The target is a DOMON-like domain-containing protein from Sphingomonadales.

Target sequence: MKGRALEPALLVAHPDHPALAVRQVAARIISMDDHWLCLRWRVEGTSALVVPPFSGRARTDGLWQSTCFELFLGEDDPAAGGAYAEFNFAASERWAAYDFDGYREGMAPRPLPREPVITPRRGQDVLIFDAALPIAGLPPLPWRMGLSAVLEEAGGVKSYWALAHPRGKPDFHHAACFAARVEAPHAP

Starting binder sequence: MSKELVFETDDIKVYLENEDGDEFYSAEAYDPDYGYFPVYSIFIQDPEERKEAFKKIVKRAYELLK

Predicted starting complex, target first:
């Protein structure tokens, strides 16, 4: 049950939105089994980072307005069209999940069989942010996957980090950002 | 980048992790429907905090089983 996206990937900062103190953001799948997809983001340079305090596990819209970690999953099948799911995770342990029928179209809440488990931990100059998602609530493998973060720093400075960026404004929904592949366990 | 099992019962597992020099405890809890899954972790800011961090993560892991 292990995909090839288990190694860390360095996310790329959008060039038009430089960070203040954040130096590096990495993301990876740390484990995946029949029950859980477990993800980790690592943020280095967190002295100015705004990290929302715990406010209870609950589905909440608008999390991207501050420090927010995001997962995008589309089926890696040309015949499947452009549909995808978006998952947002915040340090408050709030989360959201949405389905889209195509690029930013047909947005609807995605049901999950249970809430994700979000585990932020802040060190001296690092944030290690884990999110565990129930496999039963995810689209079928194989995936095209996007891993991204919106990071807010002091003074309202925002930076946008992704596997890749399209030209123009930050746009995590753009297919160019779905730059990782996760294969089904039986893929040769 | 290391992860060492340091405490285990039928209900929880606790690991000592080191990622690029950053130490923390992490815990998994067992659920009959979902198996072992991560529930909490606590950063170890300095060695003197290690014992208290361990006590906290064990307590928190049991609280989060429910």
């Amino acid at each position: 049950m292990k995909g090839r996206a288990l190694e860390p990937a360095l996310l790329v900062a959008h060039p038009d939105h430089p960070a203040l103190a954040v130096r590096q953001v990495a993301a990876r799948i740390i484990s995946m089994d029949d029950h859980w997809l477990c993800l980790r983001w690592r943020v280095e340079g967190t002295s100015a980072l705004v990290v929302p305090p715990f406010s209870g596990r609950a589905r909440t819209d608008g999390l991207w307005q501050s420090t927010c970690f995001e997962l995008f999953l589309g089926e890696d099948d040309p015949a499947a069209g452009g549909a995808y799911a978006e998952f947002n995770f915040a340090a408050s342990e709030r989360w959201a999940a949405y389905d889209f029928d195509g690029y930013r179209e047909g947005m609807a809440p995605r049901p999950l069989p249970r809430e994700p488990v979000i585990t932020p931990r802040r060190g001296q100059d690092v944030l290690i942010f884990d999110a565990a998602l129930p496999i039963a609530g995810l689209p079928p493998l194989p995936w095209r996957m996007g891993l991204s973060a919106v990071l807010e720093e002091a003074g309202g400075v925002k930076s946008y980090w992704a596997l890749a960026h399209p030209r123009g404004k930050p746009d995590f929904h753009h297919a160019a950002c779905f730059a990782a592949r996760v294969e089904a366990p039986h893929a040769p | 980048m290391s992860k060492e099992l340091v405490f285990e019962t039928d209900d929880i597992k606790v690991y000592l992790e080191n990622e690029d020099g950053d130490e923390f405890y992490s815990a998994e809890a067992y659920d009959p429907d979902y198996g072992y899954f991560p529930v909490y972790s606590i950063f170890i800011q300095d060695p003197e905090e290690r014992k208290e961090a361990f006590k906290k993560i064990v307590k928190r892991a049991y609280e989060l089983l429910k």

All structures and effects on binding described here are computed, and none has been measured.

## Variant 1: position 43

The first mutation is F to V at position 43, in binder strand 4, where the ring lies against target R121, R122, G123 and V126. The variant ranks worse, so the starting sequence remains the working design. No reliable placement on the target emerges. Valine is probably too short to cover the surface beneath the ring.

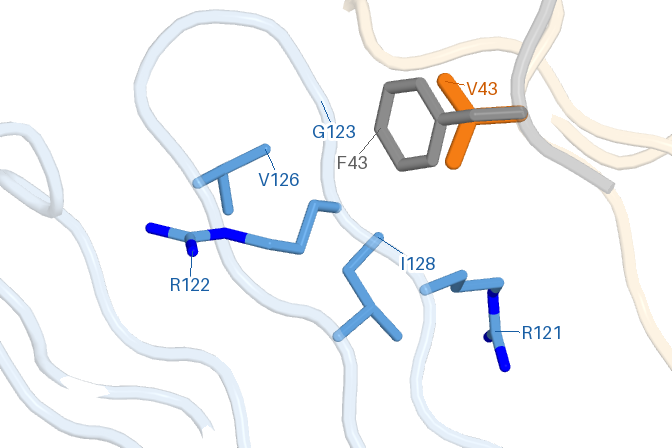
F to V at position 43, with the old side chain in gray, the new one in orange and target R121, R122, G123, V126 and I128 in blue. In every panel, a dashed line is a polar contact in that particular model; the text follows the consensus of the predictions, so the two can differ.

## Variant 2: position 39

V to I at position 39 enlarges a strand 4 residue that only grazes target R57, V117 and T119. Computed binding goes up sharply, and I39 joins the working design. The isoleucine makes no lasting target contact itself. Elsewhere, binder S26 gains a hydrogen bond to target R121, and binder P38 trades target C38 for V117. The benefit may be indirect, through how the binder's sheet settles.

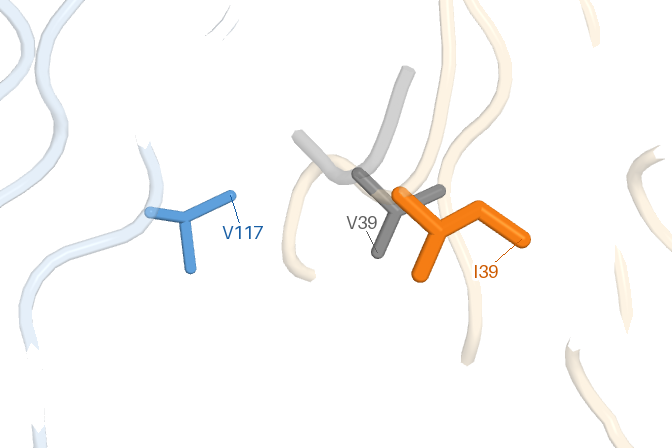
V to I at position 39, shown with target V117.

## Variant 3: position 45

Q to D at position 45 replaces a loop residue that hydrogen-bonds to the backbone of target R122. The mutation is predicted to diminish binding and is dropped. Aspartate merely brushes target R122, G123 and Q124, likely because it is shorter and lacks glutamine's hydrogen-bond donor.

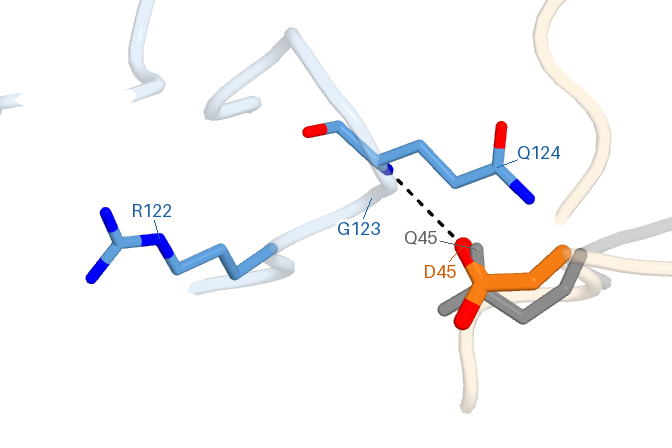
Q to D at position 45, beside target R122, G123 and Q124.

## Variant 4: position 41

Binder S41, in strand 4, rests against target R121 and hydrogen-bonds to it. With S to A at position 41, the variant underperforms in silico, and serine stays. Alanine still touches R121, but the hydrogen bond disappears, as does the one from binder S26. Gains elsewhere, including a salt bridge from binder E19 to target R42, apparently do not make up for the missing hydroxyl.

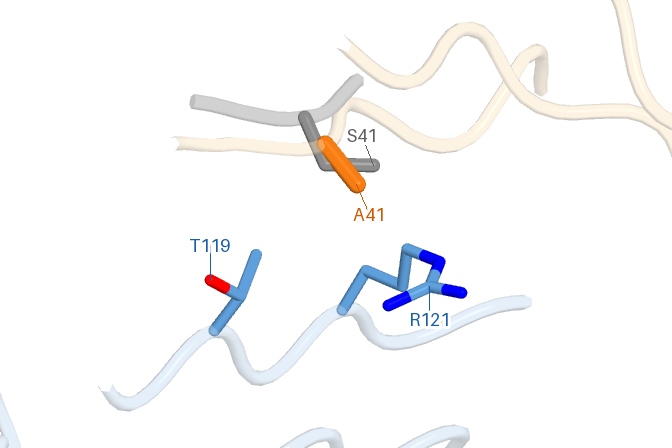
S to A at position 41, with target T119 and R121.

## Variant 5: positions 19, 33 and 36

This variant combines E to K at position 19, D to G at position 33 and Y to V at position 36. Binder E19 forms a salt bridge with target R40 and a backbone hydrogen bond to R42. Binder D33 bonds through its backbone to target H35, while binder Y36 skims target W36.

Computed binding goes down steeply, and all three are discarded. The model cannot place this binder reliably. Lysine facing arginines is a plausible cause, though its effect is not isolated.

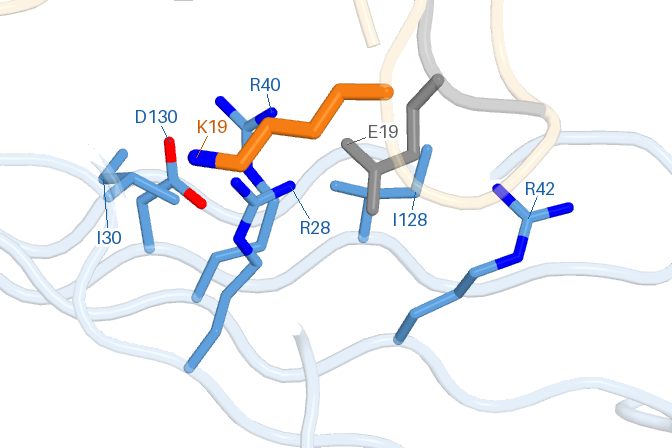
E to K at position 19, with the variant overlaid on the earlier pose near target R28, R40 and R42.

## Variant 6: position 1

M to K at position 1 alters the binder's N-terminal residue, which leans on target R28. The variant ranks far worse and is set aside. Its binding arrangement is uncertain, but added positive charge near R28 could be repulsive.

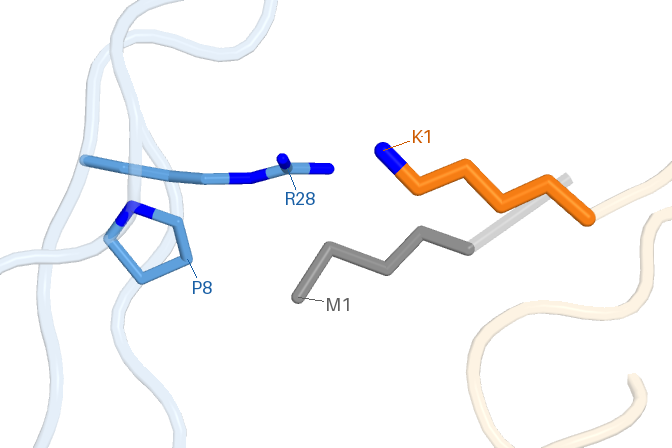
M to K at position 1, near target P8 and R28.

## Variant 7: position 36

Y to F at position 36 removes the hydroxyl from a strand 4 residue in marginal contact with target W36. The mutation is predicted to boost binding greatly, so the working design now carries F36 and I39. Phenylalanine touches the target just as lightly, and the contacts do not explain the gain.

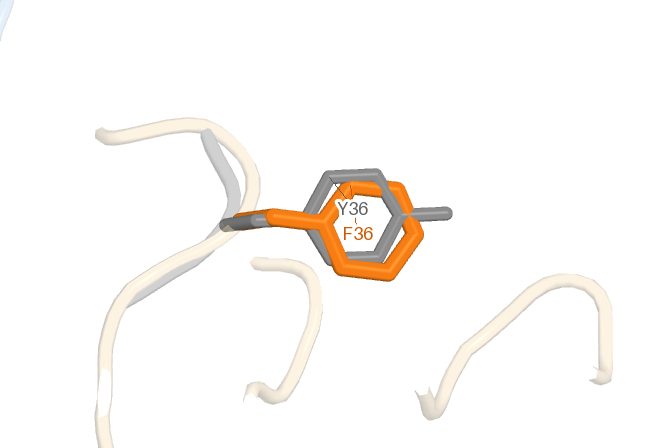
Y to F at position 36, with no target residue near enough to draw.

## Variant 8: position 41

S to G at position 41 deletes the side chain that contacts and hydrogen-bonds to target R121. Computed binding goes down by a wide margin, and the working design is unchanged. Glycine hardly reaches target T119 and R121, although binder Y25 gains a backbone hydrogen bond to R121. Like alanine, it lacks the hydroxyl. Poorer packing and a more flexible strand may account for the larger loss.

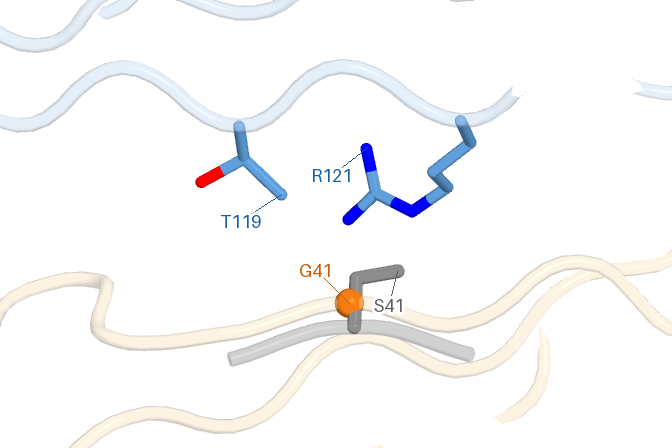
S to G at position 41, alongside target T119 and R121.

## Variant 9: position 45

Q to D at position 45 returns, now with binder F36 present. The glutamine still hydrogen-bonds to the backbone of target R122. The variant ranks worse, and Q45 is retained. Aspartate makes only glancing contact with target G123 and Q124, again suggesting that the longer amide supplies a useful bond.

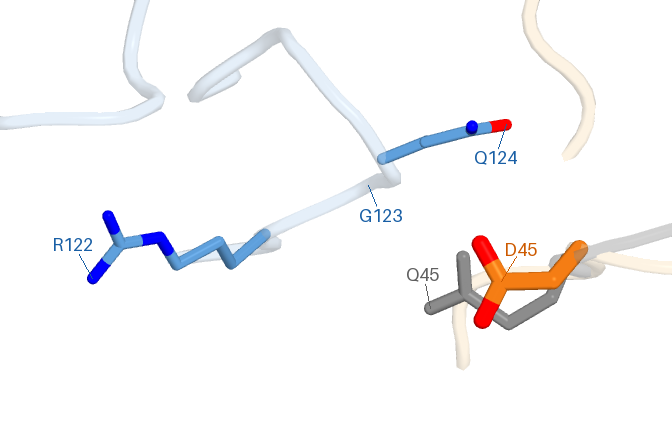
Q to D at position 45, with target R122, G123 and Q124.

## Variant 10: positions 19, 22 and 33

The mutations are E to Y at position 19, D to W at position 22 and D to Q at position 33. Binder E19 now pairs with target R28 and R40, binder D22 pairs with target R42, and the backbone of binder D33 bonds to target H35.

The variant underperforms badly in silico and is not kept. It yields no dependable complex. Replacing salt-bridging acids with bulky aromatics may be responsible, but no single mutation can be blamed.

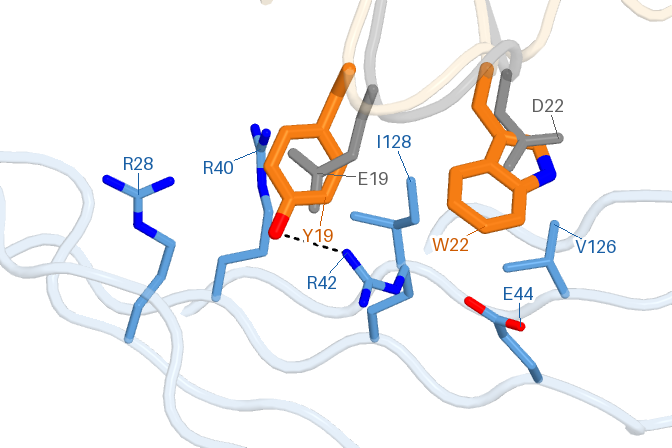
E to Y at position 19 and D to W at position 22, near target R28, R40 and R42.

## Variant 11: positions 22, 36 and 41

D to V at position 22 accompanies F to L at position 36 and S to P at position 41. The old residues respectively form a salt bridge with target R42, graze target W36 and hydrogen-bond to target R121.

Together they are predicted to diminish binding severely, and none carries forward. The pose is unresolved. Proline is one suspect, since it removes the hydroxyl and tends to disrupt strands.

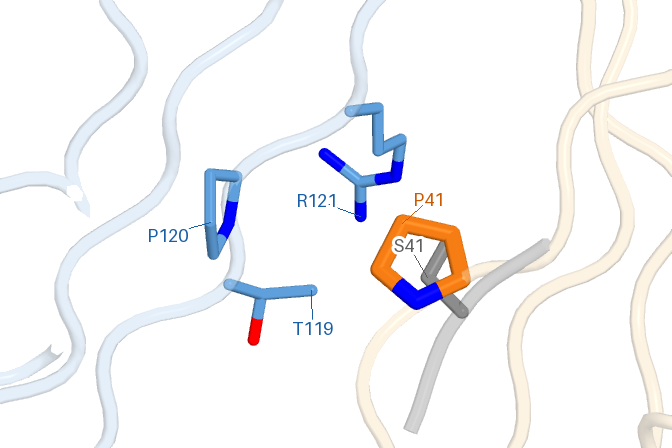
S to P at position 41, with the variant superposed on the earlier pose beside target T119, P120 and R121.

## Variant 12: positions 17, 19 and 24

This variant has E to H at position 17, E to Y at position 19 and F to E at position 24. Both glutamates, in binder strand 2, form salt bridges with target R40. Binder F24, in strand 3, sits against target R40, R121 and I128.

It ranks far worse and is rejected. No trustworthy pose is found. All three mutations change partners of target R40, so the loss plausibly reflects disrupted charge pairing and packing there.

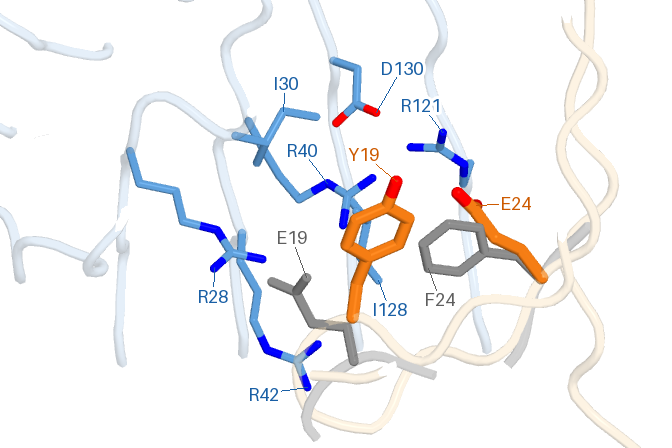
E to Y at position 19 and F to E at position 24, overlaid on the earlier pose with target R28, R40, R121 and I128.

## Variant 13: positions 24, 37 and 43

Here F to Y at position 24 joins F to M at position 37 and F to T at position 43. Binder F24 contacts target R40, R121 and I128, binder F37 meets target W36 and V117, and binder F43 covers target R121 to G123 and V126.

Computed binding goes down heavily, so the phenylalanines stay. The binder has no clear position on the target. Losing the ring at 43 probably contributes, given the valine result, but the other mutations may also matter.

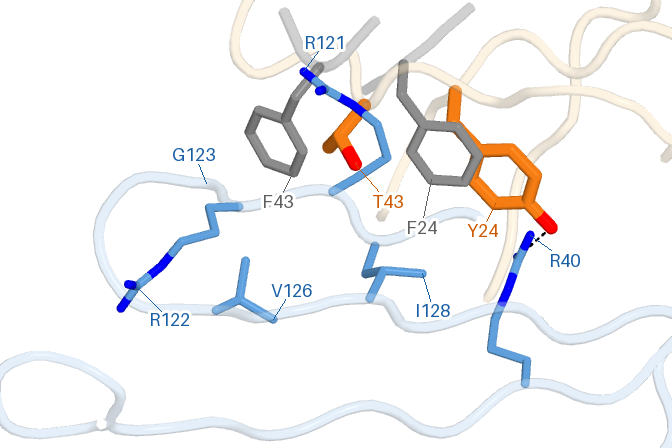
F to T at position 43 and F to Y at position 24, with target R40, R121, V126 and I128.

## Variant 14: position 19

E to I at position 19 changes only the glutamate that pairs with target R28 and R40 and also contacts R42. The variant ranks far worse, and E19 remains. Isoleucine lies against target I30 instead. Binder D20 gains a salt bridge with target R28, but binder E17 loses its bridge to target R40, and binder F24 and S26 lose their contacts with target R121. The glutamate appears to help position the wider interface.

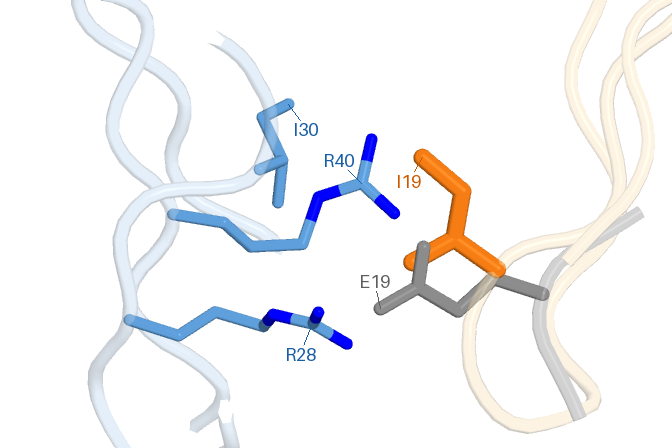
E to I at position 19, with the old binder overlaid on the new pose near target R28, I30 and R40.

## Variant 15: positions 22, 24 and 39

D to S at position 22 comes with F to Y at position 24 and I to M at position 39. Binder D22 pairs with target R42, binder F24 rests on target R40, R121 and I128, and binder I39 just reaches target R57.

The combination strongly underperforms in silico and is dropped. Without a reliable pose, the cause stays open. A hydroxyl may fit poorly at 24, or methionine may undo the benefit of isoleucine.

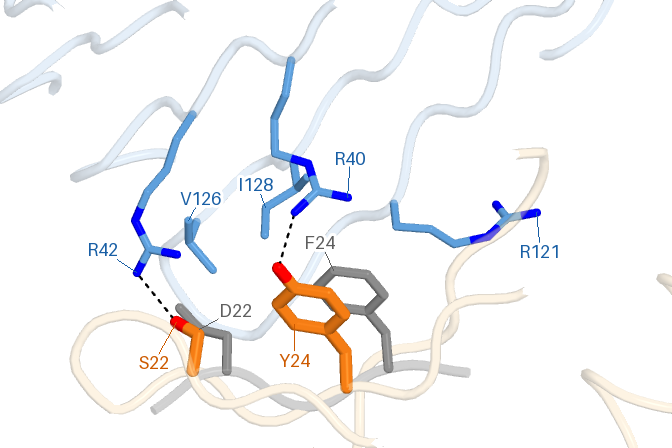
F to Y at position 24 and D to S at position 22, beside target R40, R42, R121 and I128.

## Variant 16: positions 1, 22 and 38

The mutations are M to N at position 1, D to S at position 22 and P to I at position 38. Binder M1 now only brushes target P8 and R28, binder D22 forms its salt bridge with target R42, and binder P38 contacts target V117 and A132.

The variant outperforms the working design in silico, and all three are adopted. Binder N1 grazes target R28, S22 hydrogen-bonds to target R42, and I38 rests on target T119. Binder Q45 adds contact with target G123 and a hydrogen bond to the Q124 backbone. Isoleucine may suit the strand better than proline, but the credit belongs to the set.

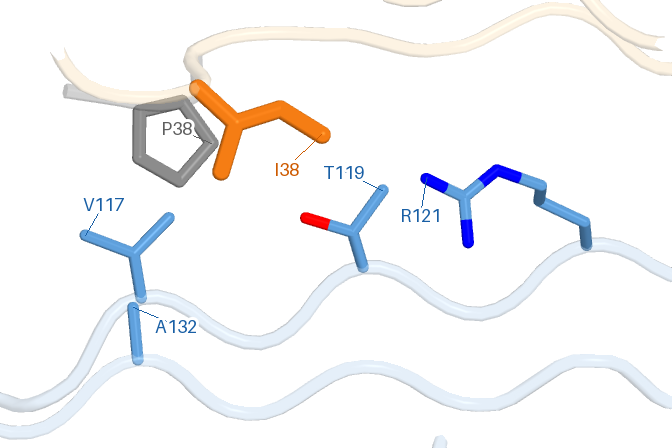
P to I at position 38, with target V117, T119, R121 and A132.

## Variant 17: position 43

F to S at position 43 puts a small polar group in place of the ring covering target R121, R122, G123 and V126. It is predicted to diminish binding greatly and is not adopted. No convincing complex results. As with valine, the likely problem is the loss of a broad packing surface.

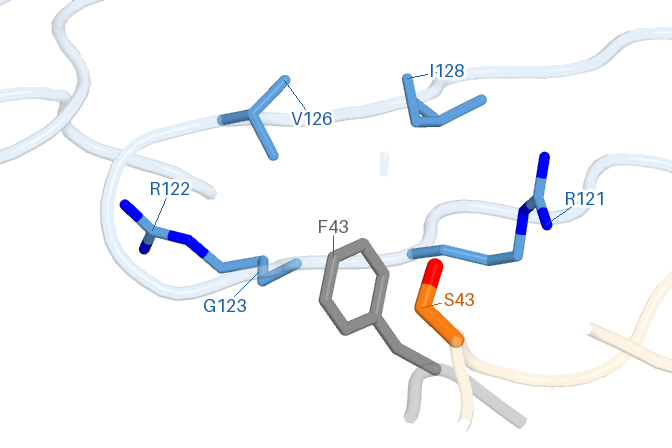
F to S at position 43, facing target R121, R122, G123, V126 and I128.

## What the predictions favor

The best design is variant 16, which ranks far better than the start and has a confidently predicted interface. It differs from the start by carrying N1, S22, F36, I38 and I39.

Final binder sequence: NSKELVFETDDIKVYLENEDGSEFYSAEAYDPDYGFFIIYSIFIQDPEERKEAFKKIVKRAYELLK

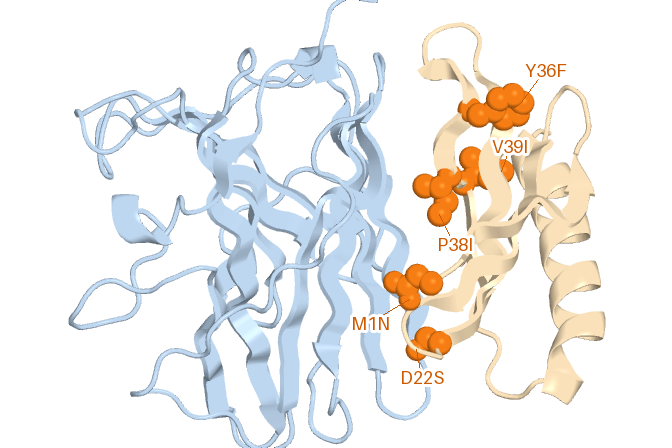
The final complex, with the target in pale blue, the binder in pale orange and the side chains that differ from the start as orange spheres.

On this arginine-rich surface, the predictions favor a binder that combines acids, aromatic rings and neutral hydrogen-bonding groups. Binder E19 pairs with target R28 and R40 and is the best-supported acid, while binder E17 also engages R40. Position 22 can reach target R42 with serine, at least alongside the other final mutations. Serines at binder positions 26 and 41 bond to target R121, and glutamine at 45 reaches the backbone of target R122 and Q124.

Phenylalanines supply much of the packing: binder F43 over target R121 to G123 and V126, F24 against target R40, R121 and I128, and F37 against target W36 and V117. Only F43 is tested alone. Binder D33 and Y34 add backbone hydrogen bonds to target H35 and W36. Binder F36 and I39 each bring a large predicted gain with little direct contact, so conservative mutations at the interface's margin deserve attention.

The predictions disfavor isoleucine in place of the acid at 19, lysine at 1, loss of the hydroxyl at 41, small side chains at 43 and aspartate at 45.